Nanobody variants against a cytokinin riboside 5'-monophosphate phosphoribohydrolase

How can one binder suit a surface where aromatic rings lie among acids, bases and amides? Rings favor burial, while polar groups are costly to bury unless a partner replaces the water they lose. This is the problem posed by a site of helices, loops and a short stretch of strand on a cytokinin riboside 5'-monophosphate phosphoribohydrolase from Bacillota.

Target sequence: MKICVYGASSNEIDQAYFDAAYALGKDMAEKKIDLVFGGGDTGIMGAVYRGEKDNKGVTIGVAPRFFDKPGILAKECTQFIFTNTMRERKQKMDDLADAFIMAPGGIGTYEEFFEILTLKQLEQTKKPLVILNTKGYYDSLISLLNSTIENKFMSKDVMDLVIIVNDPFFAIEQIQKQLQEGKDN

Starting nanobody: EVQLVESGGGVVQPGGSLRLSCAASGFSISKYAMYWYRQAAGIERELIASIMSSGGQDYVDSVKGRFTISRDNSENTMYLQMNSLRAEDTGLYYCTARRAYGKPYKIYSSNEYWGQGTLVTVSS

Folding the sequences together gives this model.
Amino acid sequence: MKICVYGASSNEIDQAYFDAAYALGKDMAEKKIDLVFGGGDTGIMGAVYRGEKDNKGVTIGVAPRFFDKPGILAKECTQFIFTNTMRERKQKMDDLADAFIMAPGGIGTYEEFFEILTLKQLEQTKKPLVILNTKGYYDSLISLLNSTIENKFMSKDVMDLVIIVNDPFFAIEQIQKQLQEGKDN
Amino acid sequence: EVQLVESGGGVVQPGGSLRLSCAASGFSISKYAMYWYRQAAGIERELIASIMSSGGQDYVDSVKGRFTISRDNSENTMYLQMNSLRAEDTGLYYCTARRAYGKPYKIYSSNEYWGQGTLVTVSS
């Protein structure tokens, strides 16, 4: 099983975000779940990568060739896939992954979240989509989604397409449960 | 030095209640995520509830609405209030405490502590 994790690249965030991200990568490695990520060595991406790598898990980095410069990419990935464009990078990450986790992040993480959510709403994918809500970081995003539903700009059924958890171990448990139920149905 | 001790287990009839405690010594739980696991005979240990250091709680569906996890950092203790107990809740209940710590570019250190468990038996 492969899980794609999106998250911030900034190192200037609260230590609790790094701790949760490392714990996620560690739990994935212990359960023999491969990490698919953007290949960066910093921030949330770096923390998940080190959680997986330090615990002898498989790490699959995906980045465009123009990022292949000293100090940018996580050099000790199990596998590194180079693409020609950023669009190809996203498509490759999406194709490789069986599920998606949105760890705390910025606009790029929001973009991927809404892309996958839209595909799920259009029934173009059944892959699990998780918000990892460390320290309530995504409380405002969840409130926006609820407000959108209350104002009738989207159906309440959209919230059934998203798994929201506070804990990285529950993120993995819920993904495994949803993938098993999808096969049985 | 470092120790987690579960207590409050026992024999109870279906529909009854129990309150489990997880007392920590040798460290402060205030910076740790705390977890309850249960293990029925012949089954793998199952994560059932968590409480983050920031207070966020998660539960598995089988216990949602019946079980409540809480923490009291001043008493260095975590609790599990179990209501509407069922026969399938029978098992050995463990608490754990987990914390990852380090800098973004360096090998992280992590701590994981386990108790020895407290037995819950739900039978008529």
């Amino acid at each position: 099983m492969k899980i794609c994790v999106y998250g911030a690249s900034s190192n200037e965030i609260d230590q609790a975000y790094f701790d949760a991200a490392y714990a996620l990568g560690k739990d994935m490695a212990e359960k023999k779940i491969d990490l698919v990520f953007g290949g960066g060595d910093t921030g949330i991406m770096g923390a998940v990568y080190r959680g997986e790598k330090d615990n002898k898990g498989v790490t699959i980095g995906v980045a465009p060739r123009f990022f292949d410069k000293p100090g940018i990419l996580a050099k000790e990935c199990t596998q590194f896939i180079f693409t020609n464009t950023m669009r190809e990078r996203k498509q490759k990450m999406d194709d490789l992954a069986d599920a998606f986790i949105m760890a705390p992040g910025g606009i790029g993480t929001y973009e991927e979240f809404f892309e996958i959510l839209t595909l799920k709403q259009l029934e173009q994918t059944k892959k699990p989509l998780v918000i990892l809500n460390t320290k309530g970081y995504y409380d405002s995003l969840i409130s926006l989604l609820n407000s959108t539903i209350e104002n009738k700009f989207m159906s309440k059924d959209v919230m059934d397409l998203v798994i929201i958890v506070n804990d990285p171990f529950f993120a993995i448990e819920q993904i495994q449960k949803q993938l098993q139920e999808g096969k049985d149905n | 030095e470092v120790q987690l001790v579960e207590s409050g287990g026992g024999v109870v009839q279906p529909g009854g209640s129990l309150r489990l405690s997880c007392a920590a010594s040798g460290f402060s739980i205030s910076k740790y995520a705390m977890y309850w696991y249960r293990q029925a005979a012949g089954i793998e240990r199952e994560l059932i509830a968590s409480i983050m250091s920031s207070g966020g709680q998660d539960y598995v569906d089988s216990v949602k609405g019946r079980f409540t996890i809480s923490r009291d950092n001043s008493e260095n203790t975590m609790y599990l209030q179990m209501n509407s107990l069922r026969a399938e809740d029978t098992g050995l209940y463990y608490c754990t405490a987990r914390r990852a710590y380090g800098k973004p570019y360096k090998i992280y250190s992590s701590n994981e502590y386990w108790g020895q468990g407290t037995l819950v038996t739900v039978s008529s």

All structures and binding outcomes here are computer predictions, not measurements. Numbering is sequential along each chain. Every swap is in the nanobody, and each design is compared with the current lead, initially the starting sequence.

Does D58N+A100Y give the target a stronger partner than the starting nanobody?

Result: No, a weaker one is predicted. The swaps remove a negative charge from CDR2 and add a large ring to CDR3. Neither nanobody can be placed reliably on the target, so contacts cannot explain the difference.

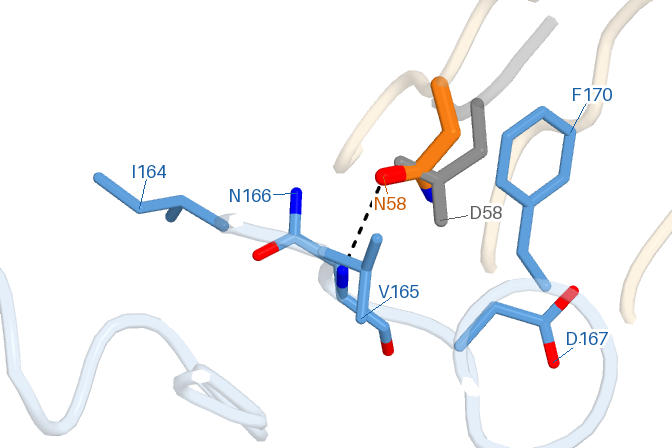
D58N near target N166, D167 and F170, with the old side chain gray, the new one orange and target residues blue. Dashes in these pictures mark polar contacts in a single prediction; the text follows the consensus of the predictions, so the two can differ.

Is Y108A likely to be harmful to binding?

Result: Yes, it is predicted to be harmful. This CDR3 position shrinks from an aromatic ring to a methyl group. Useful packing surface may be lost, but the binding arrangement is uncertain both before and after.

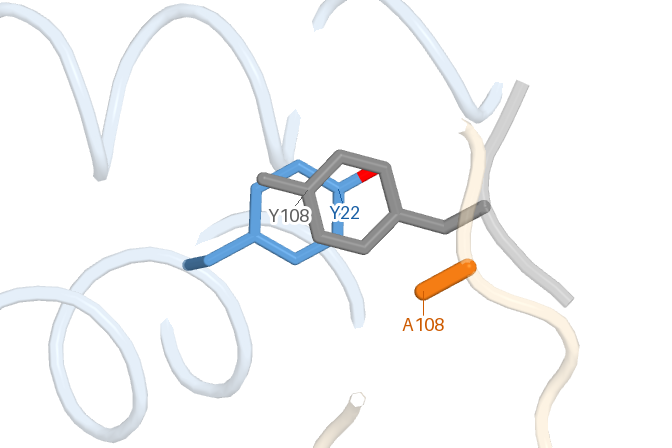
Y108A near target Y22, with the old binder laid onto the new pose.

If the G56S+Y105G variant were built, would it beat the current lead at binding?

Result: Most likely yes, by prediction, and it becomes the current lead. The nanobody now has a well-defined position. In CDR2, S56 rests against target N166, while in CDR3, G105 grazes target R50. Glycine may let the loop settle differently, though this comparison cannot separate the swaps.

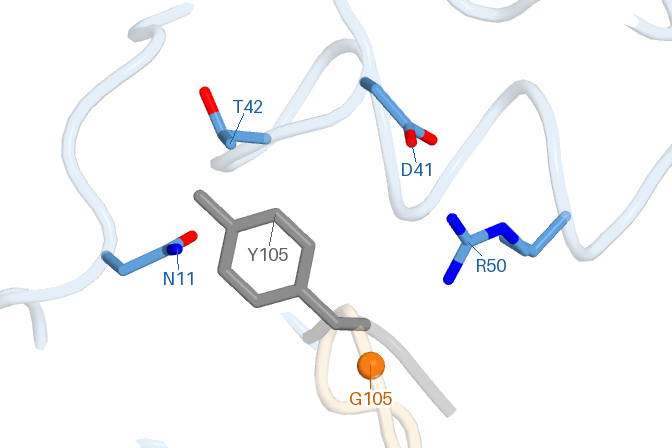
Y105G near target N11, D41, T42 and R50.

Will G105Y+K106Y let the binder engage the target more strongly?

Result: No, it is expected to bind far less strongly. In the lead, G105 lightly meets target R50 and K106 has no consistent partner. With tyrosines at both positions, no reliable placement emerges. Adjacent rings may be hard to accommodate in this version of CDR3.

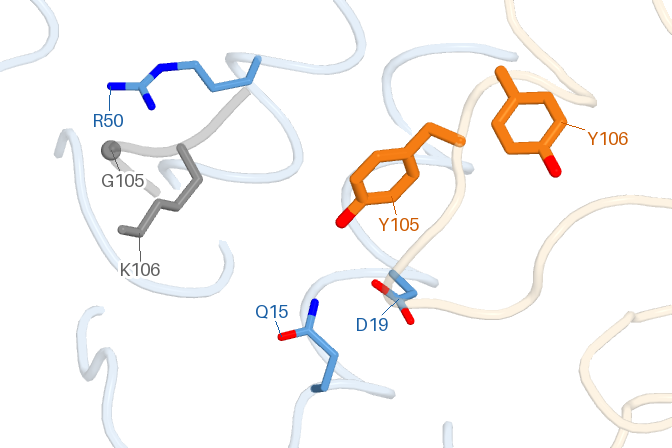
G105Y+K106Y near target Q15, D19 and R50, with the variant laid onto the earlier pose.

Would Y101K+Y108D+S109M hurt how this binder sticks to the target?

Result: Yes, it is predicted to hurt badly. In the lead's CDR3, Y108 lies against target Y22, A47 and R50, Y101 brushes target D19, and S109 makes no lasting contact. The variant's placement is uncertain. Trading a packed ring for a small, water-loving acid is a plausible cause, but the other swaps may contribute.

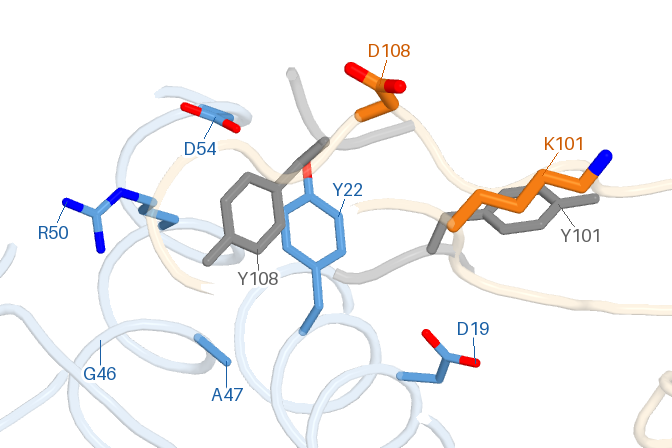
Y101K+Y108D near target D19, Y22, A47 and R50.

Is S56G likely to strengthen binding?

Result: Yes, predicted binding improves, and this becomes the current lead. G56 only skims target N166, but nearby binder M52 now packs against that residue. In CDR3, A100 gains contact with target A23 while Y108 leaves target A47. Removing the serine side chain may let CDR2 sit more comfortably. The lead now differs from the start only by Y105G, which therefore helps on its own in that background.

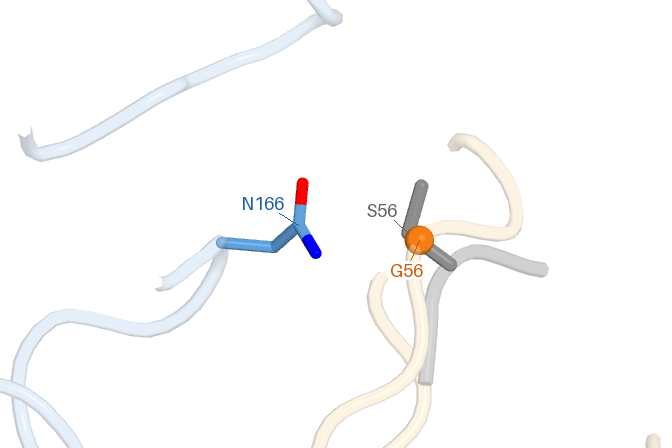
S56G beside target N166.

Does A100Y+P104G+K106Y give the target a stronger partner than the current lead?

Result: Yes, a stronger partner is predicted, and all three CDR3 swaps carry forward. Y100 keeps alanine's contacts with target Y22 and A23 and also reaches D19. P104 lay against target F18, T42, G43 and G46, whereas G104 makes a backbone hydrogen bond to target Q15. Y106 packs against target R50, where lysine had no steady partner.

Elsewhere, the G105 backbone bonds to target R50, and I107 replaces Y108 against target Y22. Hydrogen bonds from binder D58 to target N166 and from binder G102 to target Q15 are lost. A ring generally suits arginine better than another positive charge does, and glycine frees a backbone that proline restricts, but no single swap can be credited.

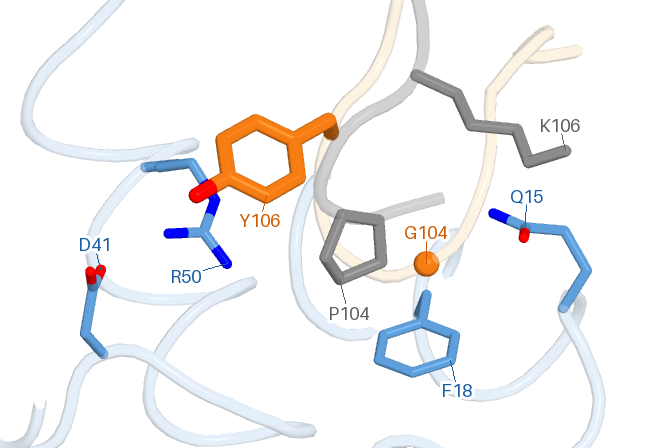
P104G+K106Y near target Q15, F18, D41 and R50, with the old binder laid onto the new pose.

Is Y59G+Y100L+I107T likely to be harmful to binding?

Result: Yes, a large loss is predicted. In the lead, Y100 covers target D19, Y22 and A23, I107 also meets Y22, and CDR2's Y59 grazes target F170. The variant has no dependable placement. Leucine lacks a flat ring and threonine is smaller and more polar than isoleucine, so together they may weaken packing around target Y22.

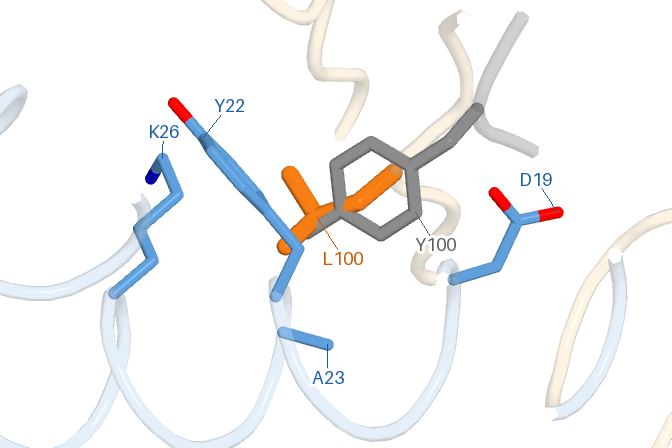
Y100L near target D19, Y22, A23 and K26.

If M52A+G105F+I107V were built, would it outbind the current lead?

Result: Probably not; it is predicted to fall far short. The lead's M52 rests on target N166 and D167, its G105 backbone bonds to target R50, and its I107 meets target Y22. The swaps shorten two packing side chains and add bulk at a glycine. With the variant's position unresolved, the blame cannot be divided.

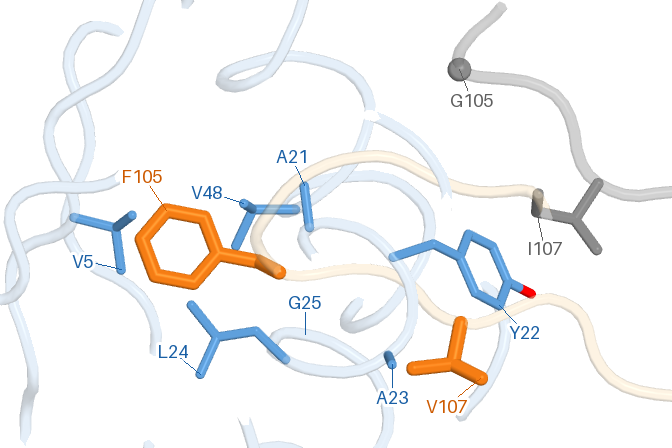
G105F+I107V near target A21, Y22, A23 and V48, with the variant laid onto the earlier pose.

Will G104T let the binder engage the target more strongly?

Result: No, modelled binding is weaker. The backbone hydrogen bond to target Q15 disappears, and T104 finds no regular partner. Binder G105 also loses its bond to target R50, and I107 leaves target Y22. New contacts from binder L47, Y100 and Y108 to target F169, K26 and F18, respectively, do not compensate. Branched threonine may disfavor a bend that glycine allows.

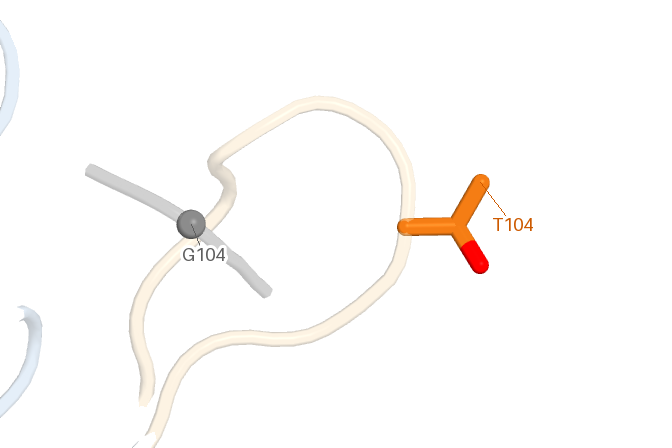
G104T, with the old binder laid onto the new pose and no target residue close enough to draw.

Would Y59P+G102M hurt the binder's hold on the target?

Result: Yes, it is expected to hurt severely. In the lead, Y59 and G102 only brush target F170 and Q15, respectively, yet the variant cannot be placed with confidence. Such light contacts do not explain the loss. Adding proline to CDR2 or removing glycine from CDR3 may disturb the backbone.

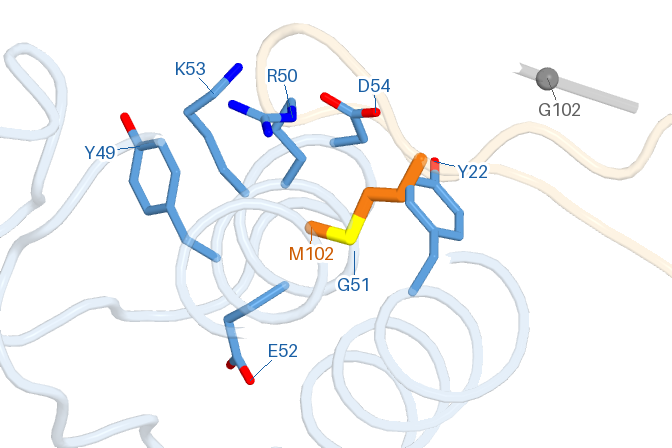
G102M near target Y22, Y49, R50 and D54, with the variant laid onto the earlier pose.

Is Q57N+G104N+G105W likely to strengthen binding?

Result: No, it is predicted to weaken it. In CDR2, N57 keeps the backbone bond to target N166, which needs no particular side chain. W105 trades glycine's backbone bond to target R50 for packing across N11, F18, D41, T42 and R50. Binder L47, D58 and Y100 gain contacts too. However, N104 merely grazes target Q15, and I107 leaves target Y22. As with threonine, losing glycine at 104 may be the cost, though it is not isolated here.

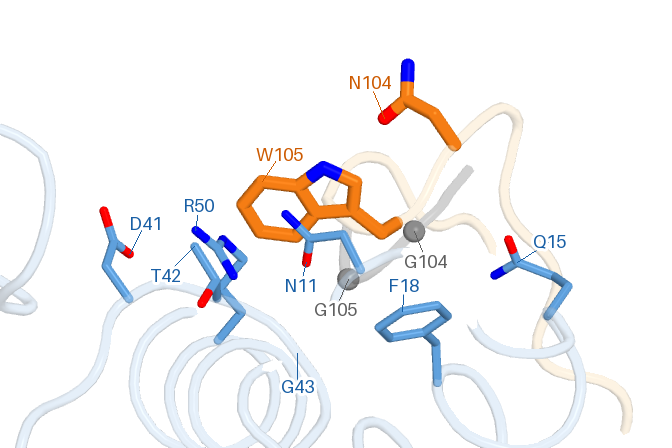
G104N+G105W near target N11, Q15, F18, T42 and R50.

Does G105Y give the target a stronger partner than the current lead?

Result: Yes, a stronger one is predicted, and it becomes the current lead. In place of glycine's backbone bond to target R50, Y105 nestles against N11, F18, T42, A47 and R50. Binder framework residue L47 also gains target F169. A ring with a polar tip plausibly suits this mixed patch. Y105 and Y106 fared poorly together when the binder carried S56, A100 and P104, so their value appears to depend on the surrounding sequence.

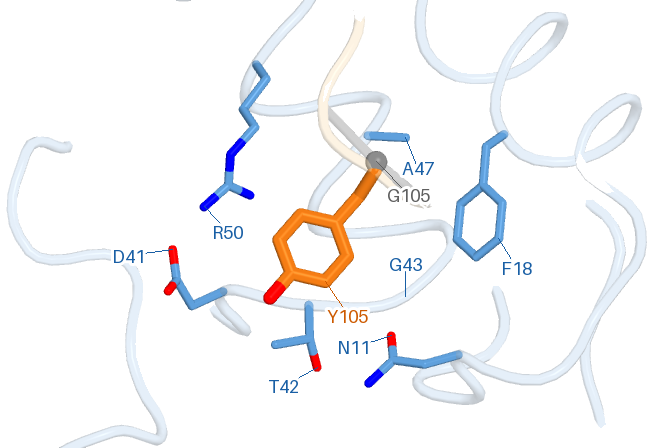
G105Y near target N11, F18, T42, A47 and R50.

Is Y106F+I107V likely to be harmful to binding?

Result: Yes, computed binding declines. F106 still lies against target R50, while V107 keeps target Y22 but loses isoleucine's contact with D19. Either the shorter reach at 107 or the missing hydroxyl at 106 could matter.

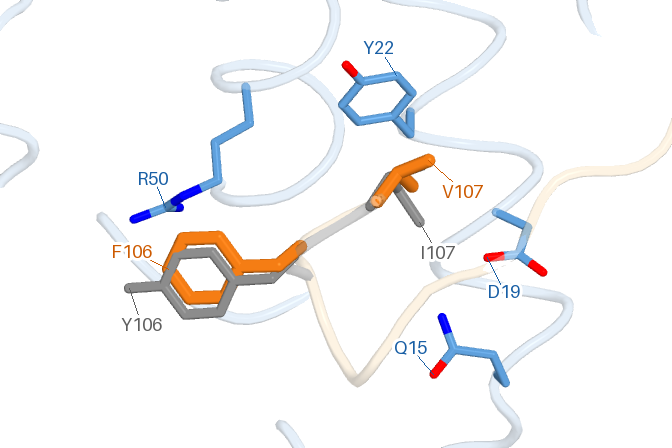
Y106F+I107V near target Q15, D19, Y22 and R50.

If G56T+D58W+Y59V were built, would it beat the current lead at binding?

Result: Probably not; the prediction puts it far behind. The lead's D58 fits against target V165, N166 and F170 and hydrogen-bonds to the backbone of N166 and D167, while binder G56 and Y59 lightly touch N166 and F170. The variant has no trustworthy placement. Bulky tryptophan cannot accept hydrogen bonds as aspartate does, a likely cause, although the neighboring CDR2 swaps may share responsibility.

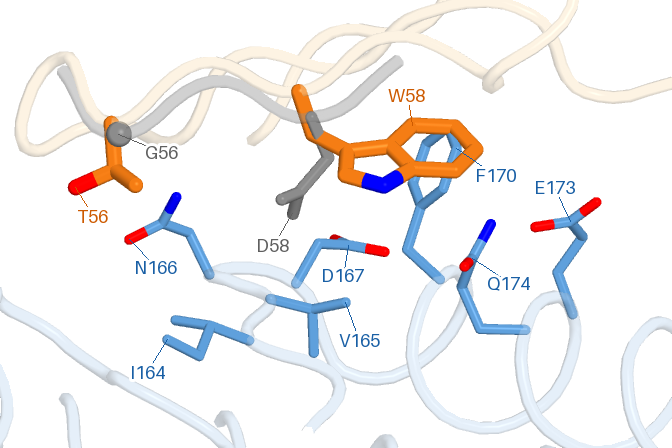
G56T+D58W near target V165, N166, D167 and F170, with the variant laid onto the earlier pose.

The best design overall is the lead produced by the single G105Y swap. It differs from the start by A100Y+P104G+K106Y, has a confidently modelled interface, and is predicted to bind far better.

Final sequence: EVQLVESGGGVVQPGGSLRLSCAASGFSISKYAMYWYRQAAGIERELIASIMSSGGQDYVDSVKGRFTISRDNSENTMYLQMNSLRAEDTGLYYCTARRYYGKGYYIYSSNEYWGQGTLVTVSS

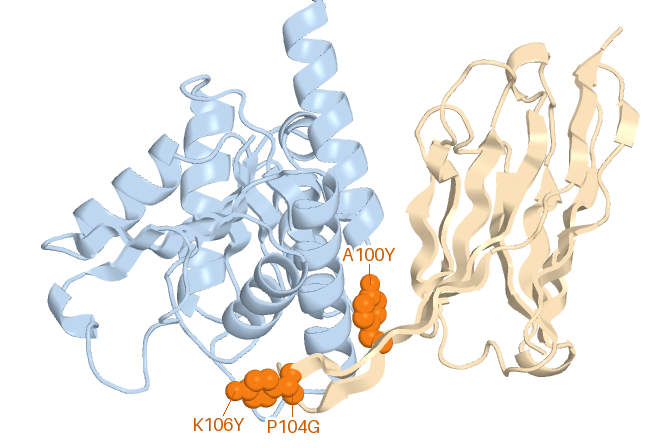
The final complex, with the target pale blue, the binder pale orange and side chains that differ from the start as orange spheres.

The predictions favor a binder that covers two patches. On the mostly helical one, they favor tyrosine at 100 against target D19, Y22 and A23, isoleucine at 107 against D19 and Y22, and tyrosines at 105 and 106 around target R50. Flexible glycine at 104 offers its backbone to target Q15 and may help those rings fit.

On the other patch, around target N166 to F170, they favor glycine at 56, a long methionine at 52, a backbone hydrogen bond from 57 and a compact acceptor, aspartate, at 58. Binder Y35 bonds to target D167, L47 covers target F169 and F170, and D61 forms a salt bridge with target K177, though no swap tests these three.

The predictions disfavor serine at 56, threonine at 104, and combinations that shorten I107, replace D58 or change Y59. Extra contact alone is not enough: large rings appear to pay off only when the surrounding loop can position them.